# Side-chain changes in a nanobody against a Methanomicrobiales plasmid stabilization protein

The target is a plasmid stabilization system protein from Methanomicrobiales.

Target sequence: MKPFDIVIIPPAERDLARLDPPSAQRIQKALADLAHEENPYRFLKRLEGNHTPPFFSLRVGKYRAILKIHNERLIIIVIEVGPRRTVYRTF

Starting nanobody, numbered sequentially along the chain: EVQLVESGGGLVQAGGSLRLSCAASGSIVSDYTVGWYRQAPGKQRVVVASIDPLGSTKYSNSVKGRFTISRDNAKNTVYLQMNSLKPEDTAVYYCWLIEGLEERYWGQGTQVTVSS

Modelled complex:
Amino acid sequence: MKPFDIVIIPPAERDLARLDPPSAQRIQKALADLAHEENPYRFLKRLEGNHTPPFFSLRVGKYRAILKIHNERLIIIVIEVGPRRTVYRTF
Amino acid sequence: EVQLVESGGGLVQAGGSLRLSCAASGSIVSDYTVGWYRQAPGKQRVVVASIDPLGSTKYSNSVKGRFTISRDNAKNTVYLQMNSLKPEDTAVYYCWLIEGLEERYWGQGTQVTVSS
Repeated sequence: MKPFDIVIIPPAERDLARLDPPSAQRIQKALADLAHEENPYRFLKRLEGNHTPPFFSLRVGKYRAILKIHNERLIIIVIEVGPRRTVYRTF
Repeated sequence: EVQLVESGGGLVQAGGSLRLSCAASGSIVSDYTVGWYRQAPGKQRVVVASIDPLGSTKYSNSVKGRFTISRDNAKNTVYLQMNSLKPEDTAVYYCWLIEGLEERYWGQGTQVTVSS
């Protein structure tokens, strides 16, 4: 079974670069583990909104990776802390 | 703190029906994967049914066509409709919810007993 590809877009790359190395490594490992799942949606929270495709989040400790899934790729959009949300959720 | 409370179990004759309910608090059942597993005495636990955040359902082969998982988002409740019950369906049934790769929650279970 082929794993999903992981695509980290520039905002998420900058987010990861700002984290301490253990936290960044934990998030990267969680994303790799998710990419090897038969059904990655099983471990995700569906986020509200009318996006096509829908957006999801993966909880990793106090962090959340915001992502979408398209053509068997996990597209990582941002990494954020806790339940606080930005006011800009359109892309 | 996520809490799951199962109800609706009991004693029923073979061929009968039961509807299990799982009231959730501290999480939203429509946002996550939720489901049911069961464990009979001396046996390994078995996932019976699940529904993912896209609404995709999955059933074990032993219950396909007889059991239906659903959820009522307004009541934040997960259901398992069990029809055509057989003695081999006798078990403790547990509702569960997954938050991420590491966080799993389940209730205390409800006993279902199917007599011949």

All structures and binding effects here are computational estimates, and none has been tested by experiment.

## 1. Y32N and I98V

The first mutant changes two nanobody residues: Y32 in CDR1, which lies against the target's K45, and I98 in CDR3, which rests on the target's R42 and F43. Computed binding goes down sharply, with no reliable placement on the target, so the starting design remains the parent sequence. Both substitutions remove nonpolar surface, a plausible cause, but this pair cannot tell us which matters more.

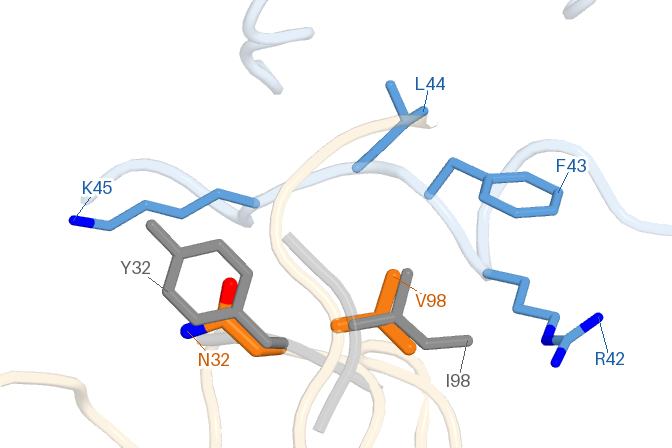
Y32N and I98V near target R42, F43 and K45, with old side chains in gray, new ones in orange and target residues in blue. These views use one predicted model apiece and draw its polar contacts as dashes; the text goes by what most predictions agree on, which may be fewer bonds.

## 2. L54T

In CDR2, L54 touches two aromatic target residues, Y41 and F56. With threonine in its place, computed binding is about unchanged, and the parent sequence is kept. T54 still meets Y41 but no longer reaches F56, suggesting that this second contact is dispensable.

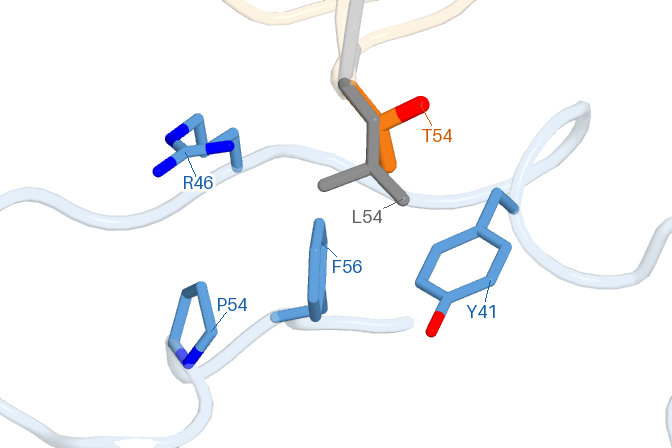
L54T beside target Y41 and F56.

## 3. Y32A

Here Y32 alone is changed, cutting the ring that lies against target K45 back to a methyl group. The mutant comes out far behind in the prediction and has no dependable pose. A tyrosine ring can cover the hydrocarbon stem of a lysine, which alanine is probably too small to do. Loss of the ring could therefore be enough to explain the first mutant as well.

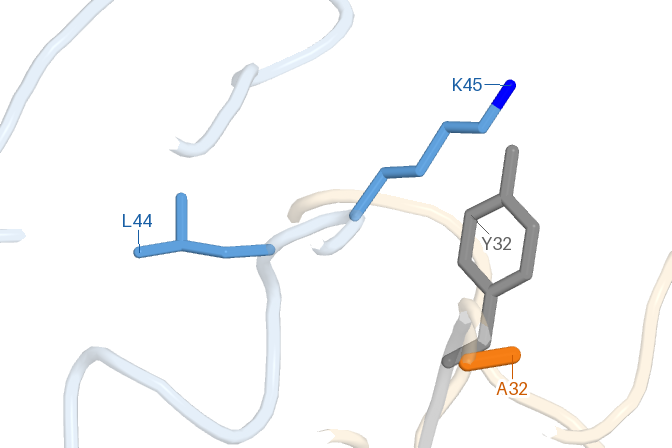
Y32A overlaid on the parent's pose, near target L44 and K45.

## 4. I98V and L101S

Both substitutions shorten CDR3 side chains: I98 contacts target R42 and F43, while L101 sits among target A30, F43 and L58. Computed binding goes down, and neither is kept.

V98 holds only F43. S101 gives up the leucine's packing and hydrogen-bonds to the backbone of target R59. Elsewhere, the nanobody's E103 gains a salt bridge to R59 and its P53 meets target Y41, but its G100 loses a backbone hydrogen bond to F43. The new polar contacts apparently do not repay these losses.

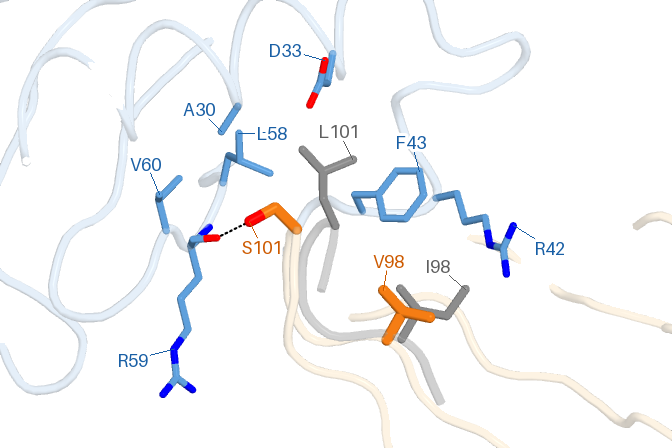
I98V and L101S with target A30, R42, F43, L58 and R59.

## 5. R104I

R104 in CDR3 only grazes target F43. Its isoleucine mutant comes out level in the prediction, so the parent sequence stands. I104 finds no lasting contact, the nanobody's E103 settles against target R59, and the backbone bond from its G100 to F43 disappears. The arginine seems to contribute little in this parent.

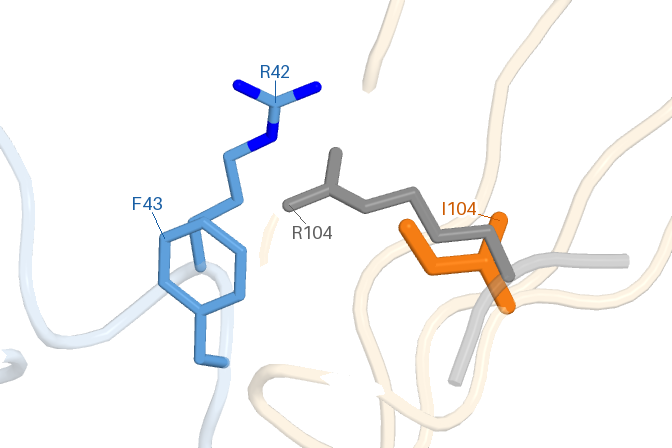
R104I near target R42 and F43.

## 6. L54G

This substitution removes the entire side chain that CDR2 position 54 lays against target Y41 and F56. Computed binding goes down steeply, and the pose becomes uncertain. Since threonine is tolerated, the position may need only enough side chain to reach Y41. Glycine could also make the loop too flexible.

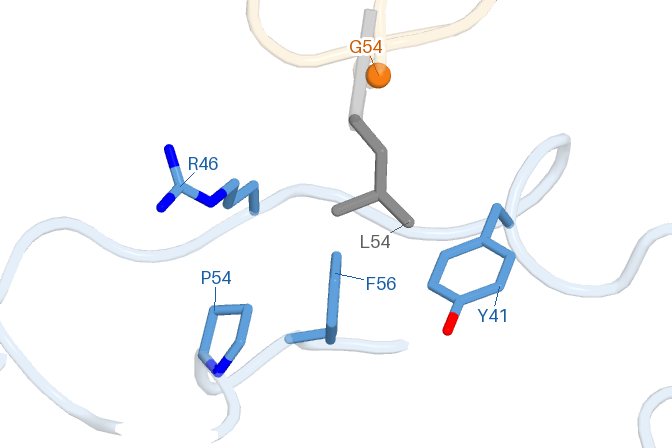
L54G beside target Y41 and F56.

## 7. G100Y and E103D

In CDR3, G100 makes a backbone hydrogen bond with target F43, and E103 just brushes target R59. The double mutant comes out far behind in the prediction, without a convincing docked arrangement. A tyrosine ring may crowd the spot where glycine approaches the target so closely, though the shorter acid at 103 cannot be ruled out as a cause.

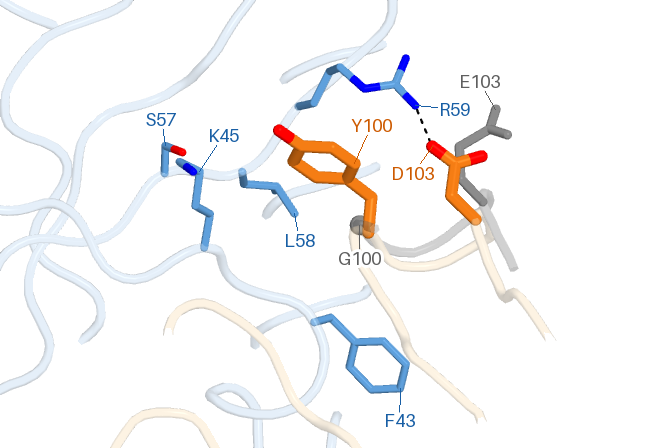
G100Y and E103D near target F43, L58 and R59.

## 8. P53F

The backbone of P53, in CDR2, accepts a hydrogen bond from target R46. With phenylalanine here, computed binding goes down by a large margin and no trustworthy pose emerges. Proline is compact and restricts the backbone, so the substitution may both relax the loop's shape and introduce more bulk than suits the site.

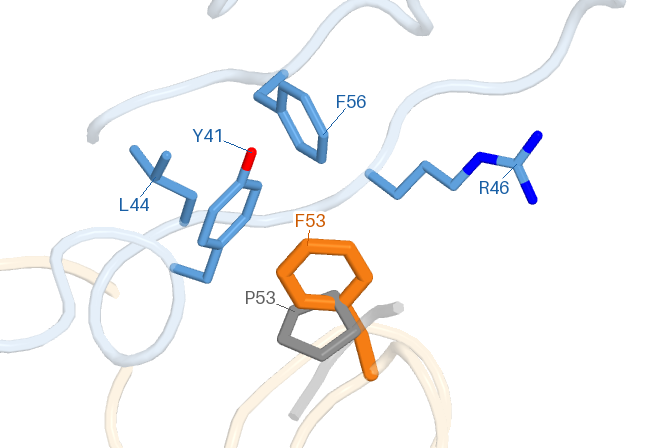
P53F among target Y41, L44, R46 and F56.

## 9. I98M

Methionine offers a flexible, unbranched alternative to I98, the CDR3 residue resting on target R42 and F43. Computed binding holds steady, and the starting design is still the parent sequence. M98 keeps both contacts, so a nonpolar chain with sufficient reach appears to serve. Nearby, the nanobody's E99 packs against target R59 and its E103 forms a salt bridge there, while its L101 loses target L58.

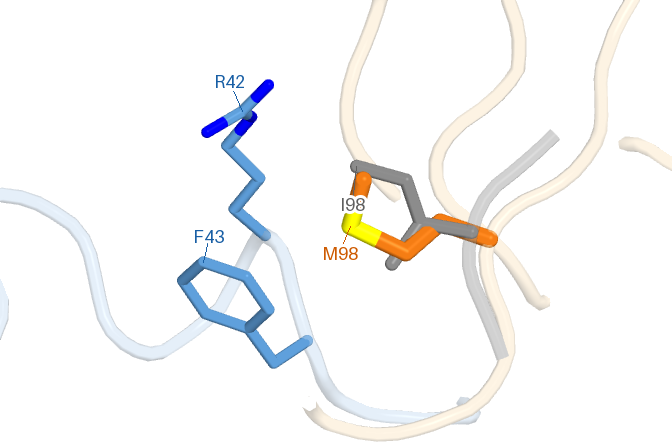
I98M against target R42 and F43.

## 10. G100D

This mutant adds a short acidic side chain at G100, whose backbone bonds to target F43. It comes out ahead in the prediction and becomes the parent sequence.

The pose shifts, and D100 trades the F43 bond for packing and a salt bridge with R59, on a target strand. The nanobody's P53 also gains contact with target Y41. Pairing a carboxylate with the positive arginine is a likely source of the gain, although the repositioning may contribute too.

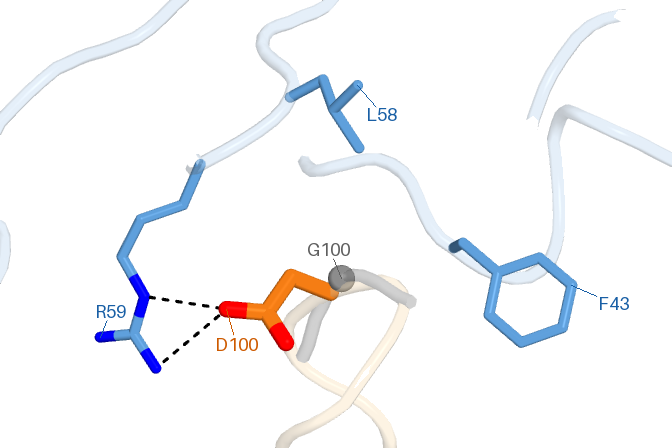
G100D with target F43, L58 and R59.

## 11. S27L

S27 in CDR1 has no persistent contact with the target. When it becomes leucine, computed binding goes up, and S27L joins G100D in the parent sequence. L27 makes no persistent contact either, so the interface contacts do not explain the gain. An effect on the shape of CDR1 is one possibility.

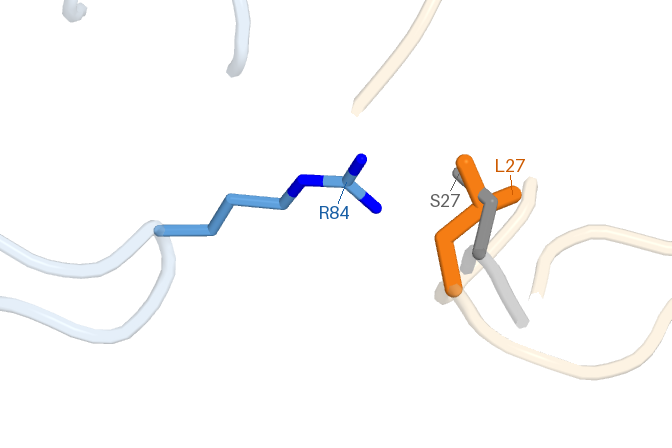
S27L with target R84.

## 12. L101I

In the current parent, L101 of CDR3 nestles among target A30, L34, F43 and L58, a nonpolar patch formed by helix and strand residues. Its isomer isoleucine comes out far behind in the prediction, and leucine stays. I101 retains F43 and L58 but loses the helical A30 and L34. Isoleucine branches closer to the backbone, which probably keeps it from filling the same space. Equal size and similar hydrophobicity do not guarantee an equal fit.

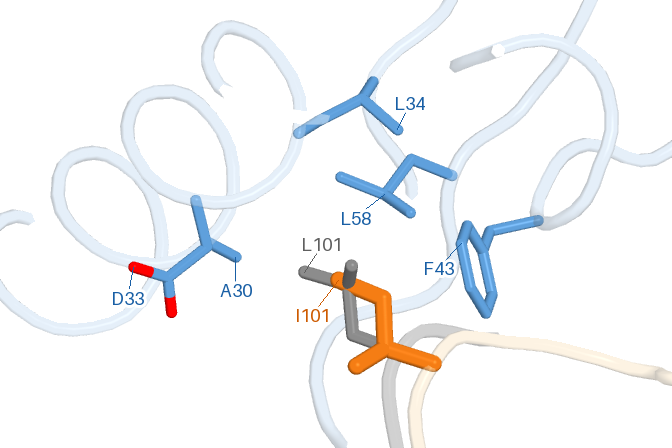
L101I among target A30, L34, F43 and L58.

## 13. Y32M and D100P

The nanobody's Y32 lies along target K45, and its D100 rests against target R59. Replacing them with methionine and proline sends computed binding far down and leaves the placement unresolved. Either could be responsible: methionine lacks the flat ring, as do the other replacements at 32, while proline removes a charge and constrains the CDR3 backbone.

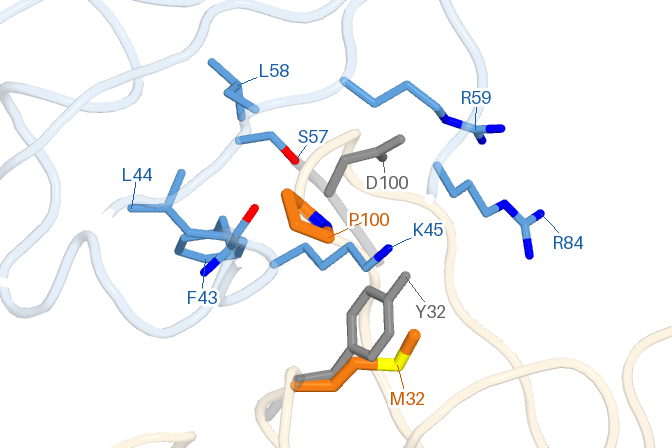
Y32M and D100P overlaid on the parent's pose, near target F43, K45 and R59.

## 14. L27V and Y105P

Neither L27 in CDR1 nor Y105 in CDR3 touches the target consistently. The mutant comes out far behind in the prediction, with no credible pose, and is set aside. Lost side-chain contacts cannot account for this. Proline lacks a backbone NH and might distort the base of CDR3, while valine might undo whatever leucine contributes at 27.

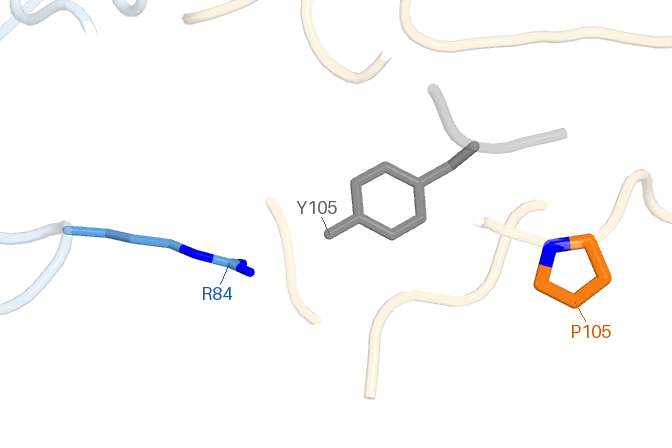
Y105P overlaid on the parent's pose, with target R84.

## 15. D31V and E103S

D31 in CDR1 packs against target K45 and shares a backbone hydrogen bond with target R46, whereas E103 in CDR3 now has no regular partner. Computed binding goes up, and both substitutions enter the parent sequence.

V31 preserves the old contacts and adds packing on R46. S103 stays clear of the target, while the nanobody's E99 gains a salt bridge to target R85. Valine may suit the hydrocarbon stems of K45 and R46, a reminder that basic residues offer nonpolar surface as well as charge. Neither substitution is tested alone, so the credit cannot be divided.

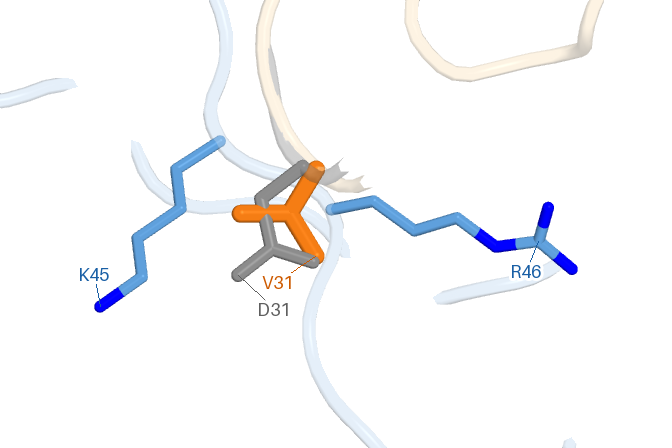
D31V beside target K45 and R46.

## 16. D52Y and E102M

D52 in CDR2 hydrogen-bonds to target N39. E102 in CDR3, which forms a salt bridge with target R26 in the starting design, has no stable contact in this parent. The mutant comes out behind in the prediction and is not carried forward.

Y52 rests on target R42 instead of bonding to N39, and M102 finds no partner. The nanobody's S30 gains a backbone hydrogen bond to target R46, and its L54 touches the target's P54. Losing the N39 bond may outweigh these additions, though E102M could also play a part.

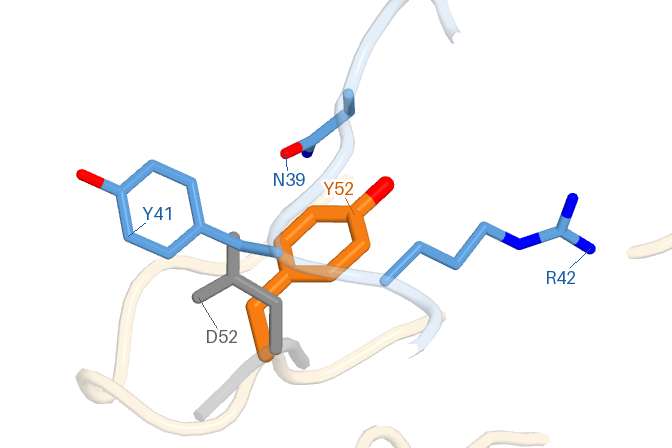
D52Y near target N39, Y41 and R42.

## 17. L27F and D100E

The nanobody's L27 now lightly touches target R85, and its D100 lies against target R59. With both enlarged, computed binding goes down heavily and the pose is no longer well defined. Glutamate keeps the charge but carries it one carbon farther out, which may spoil the fit at R59. The phenylalanine could equally be disturbing CDR1.

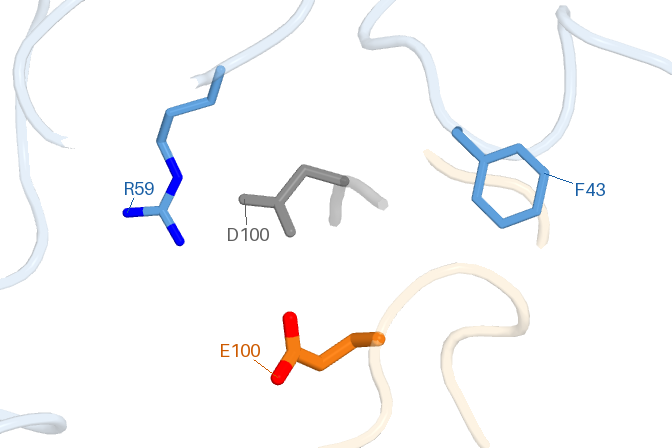
D100E overlaid on the parent's pose, near target F43 and R59.

## 18. P53L and L54F

In CDR2, P53 touches target Y41 and bonds through its backbone to target R46, while L54 contacts target Y41 and F56. This mutant comes out far behind in the prediction, leaving the parent sequence unchanged.

L53 keeps the proline's contacts and adds packing on target L44, R46 and F56, and F54 retains both aromatic partners. The nanobody's S30 gains a backbone bond to R46, but its D52 loses the bond to target N39. The added bulk or the loss of proline may displace the loop. As with D52Y and E102M, new contacts accompany a lost N39 bond and weaker predicted binding.

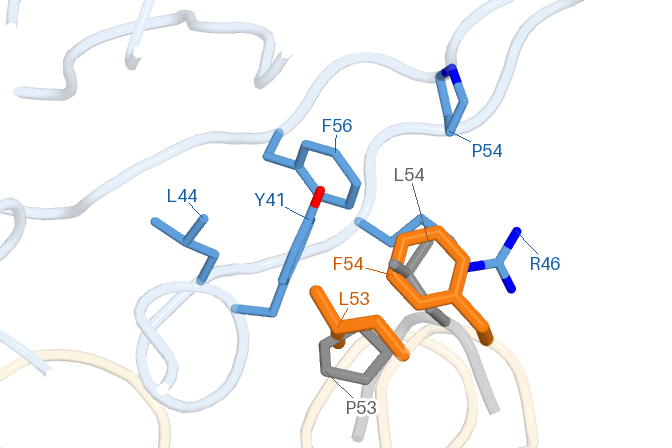
P53L and L54F among target Y41, L44, R46 and F56.

## What the predictions favor against this target

The best design is mutant 15, carrying S27L, D31V, G100D and E103S. It comes out far ahead of the starting nanobody in the prediction, with a confidently modeled interface.

Final sequence: EVQLVESGGGLVQAGGSLRLSCAASGLIVSVYTVGWYRQAPGKQRVVVASIDPLGSTKYSNSVKGRFTISRDNAKNTVYLQMNSLKPEDTAVYYCWLIEDLESRYWGQGTQVTVSS

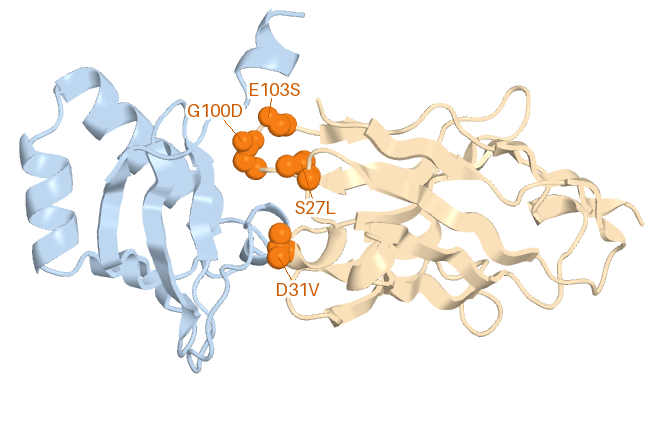
The final complex, with the target in pale blue, the nanobody in pale orange and side chains that differ from the start as orange spheres.

In CDR3, the predictions favor leucine at 101 to fill the patch of target A30, L34, F43 and L58, and isoleucine or methionine at 98 to cover target R42 and F43. R104 also rests on F43 in the final model. Acidic residues face the target's arginines: E99 forms salt bridges with R59 and R85, and the short D100 lies against R59, although its own salt bridge does not persist in the final model.

In CDR1, tyrosine is favored at 32 against target K45. T33 packs on target R42 and bonds to its backbone, and V31, adopted together with S103, covers target K45 and R46. Leucine at 27 helps predicted binding for reasons the contacts leave open.

In CDR2, the favored arrangement is D52 bonded to target N39, a compact proline at 53, and leucine or threonine at 54 reaching target Y41.

The predictions most clearly argue against alanine at 32, phenylalanine at 53, glycine at 54 and isoleucine at 101. Larger residues at 52 or 100 and new prolines in CDR3 also warrant caution, though that evidence comes only from paired substitutions.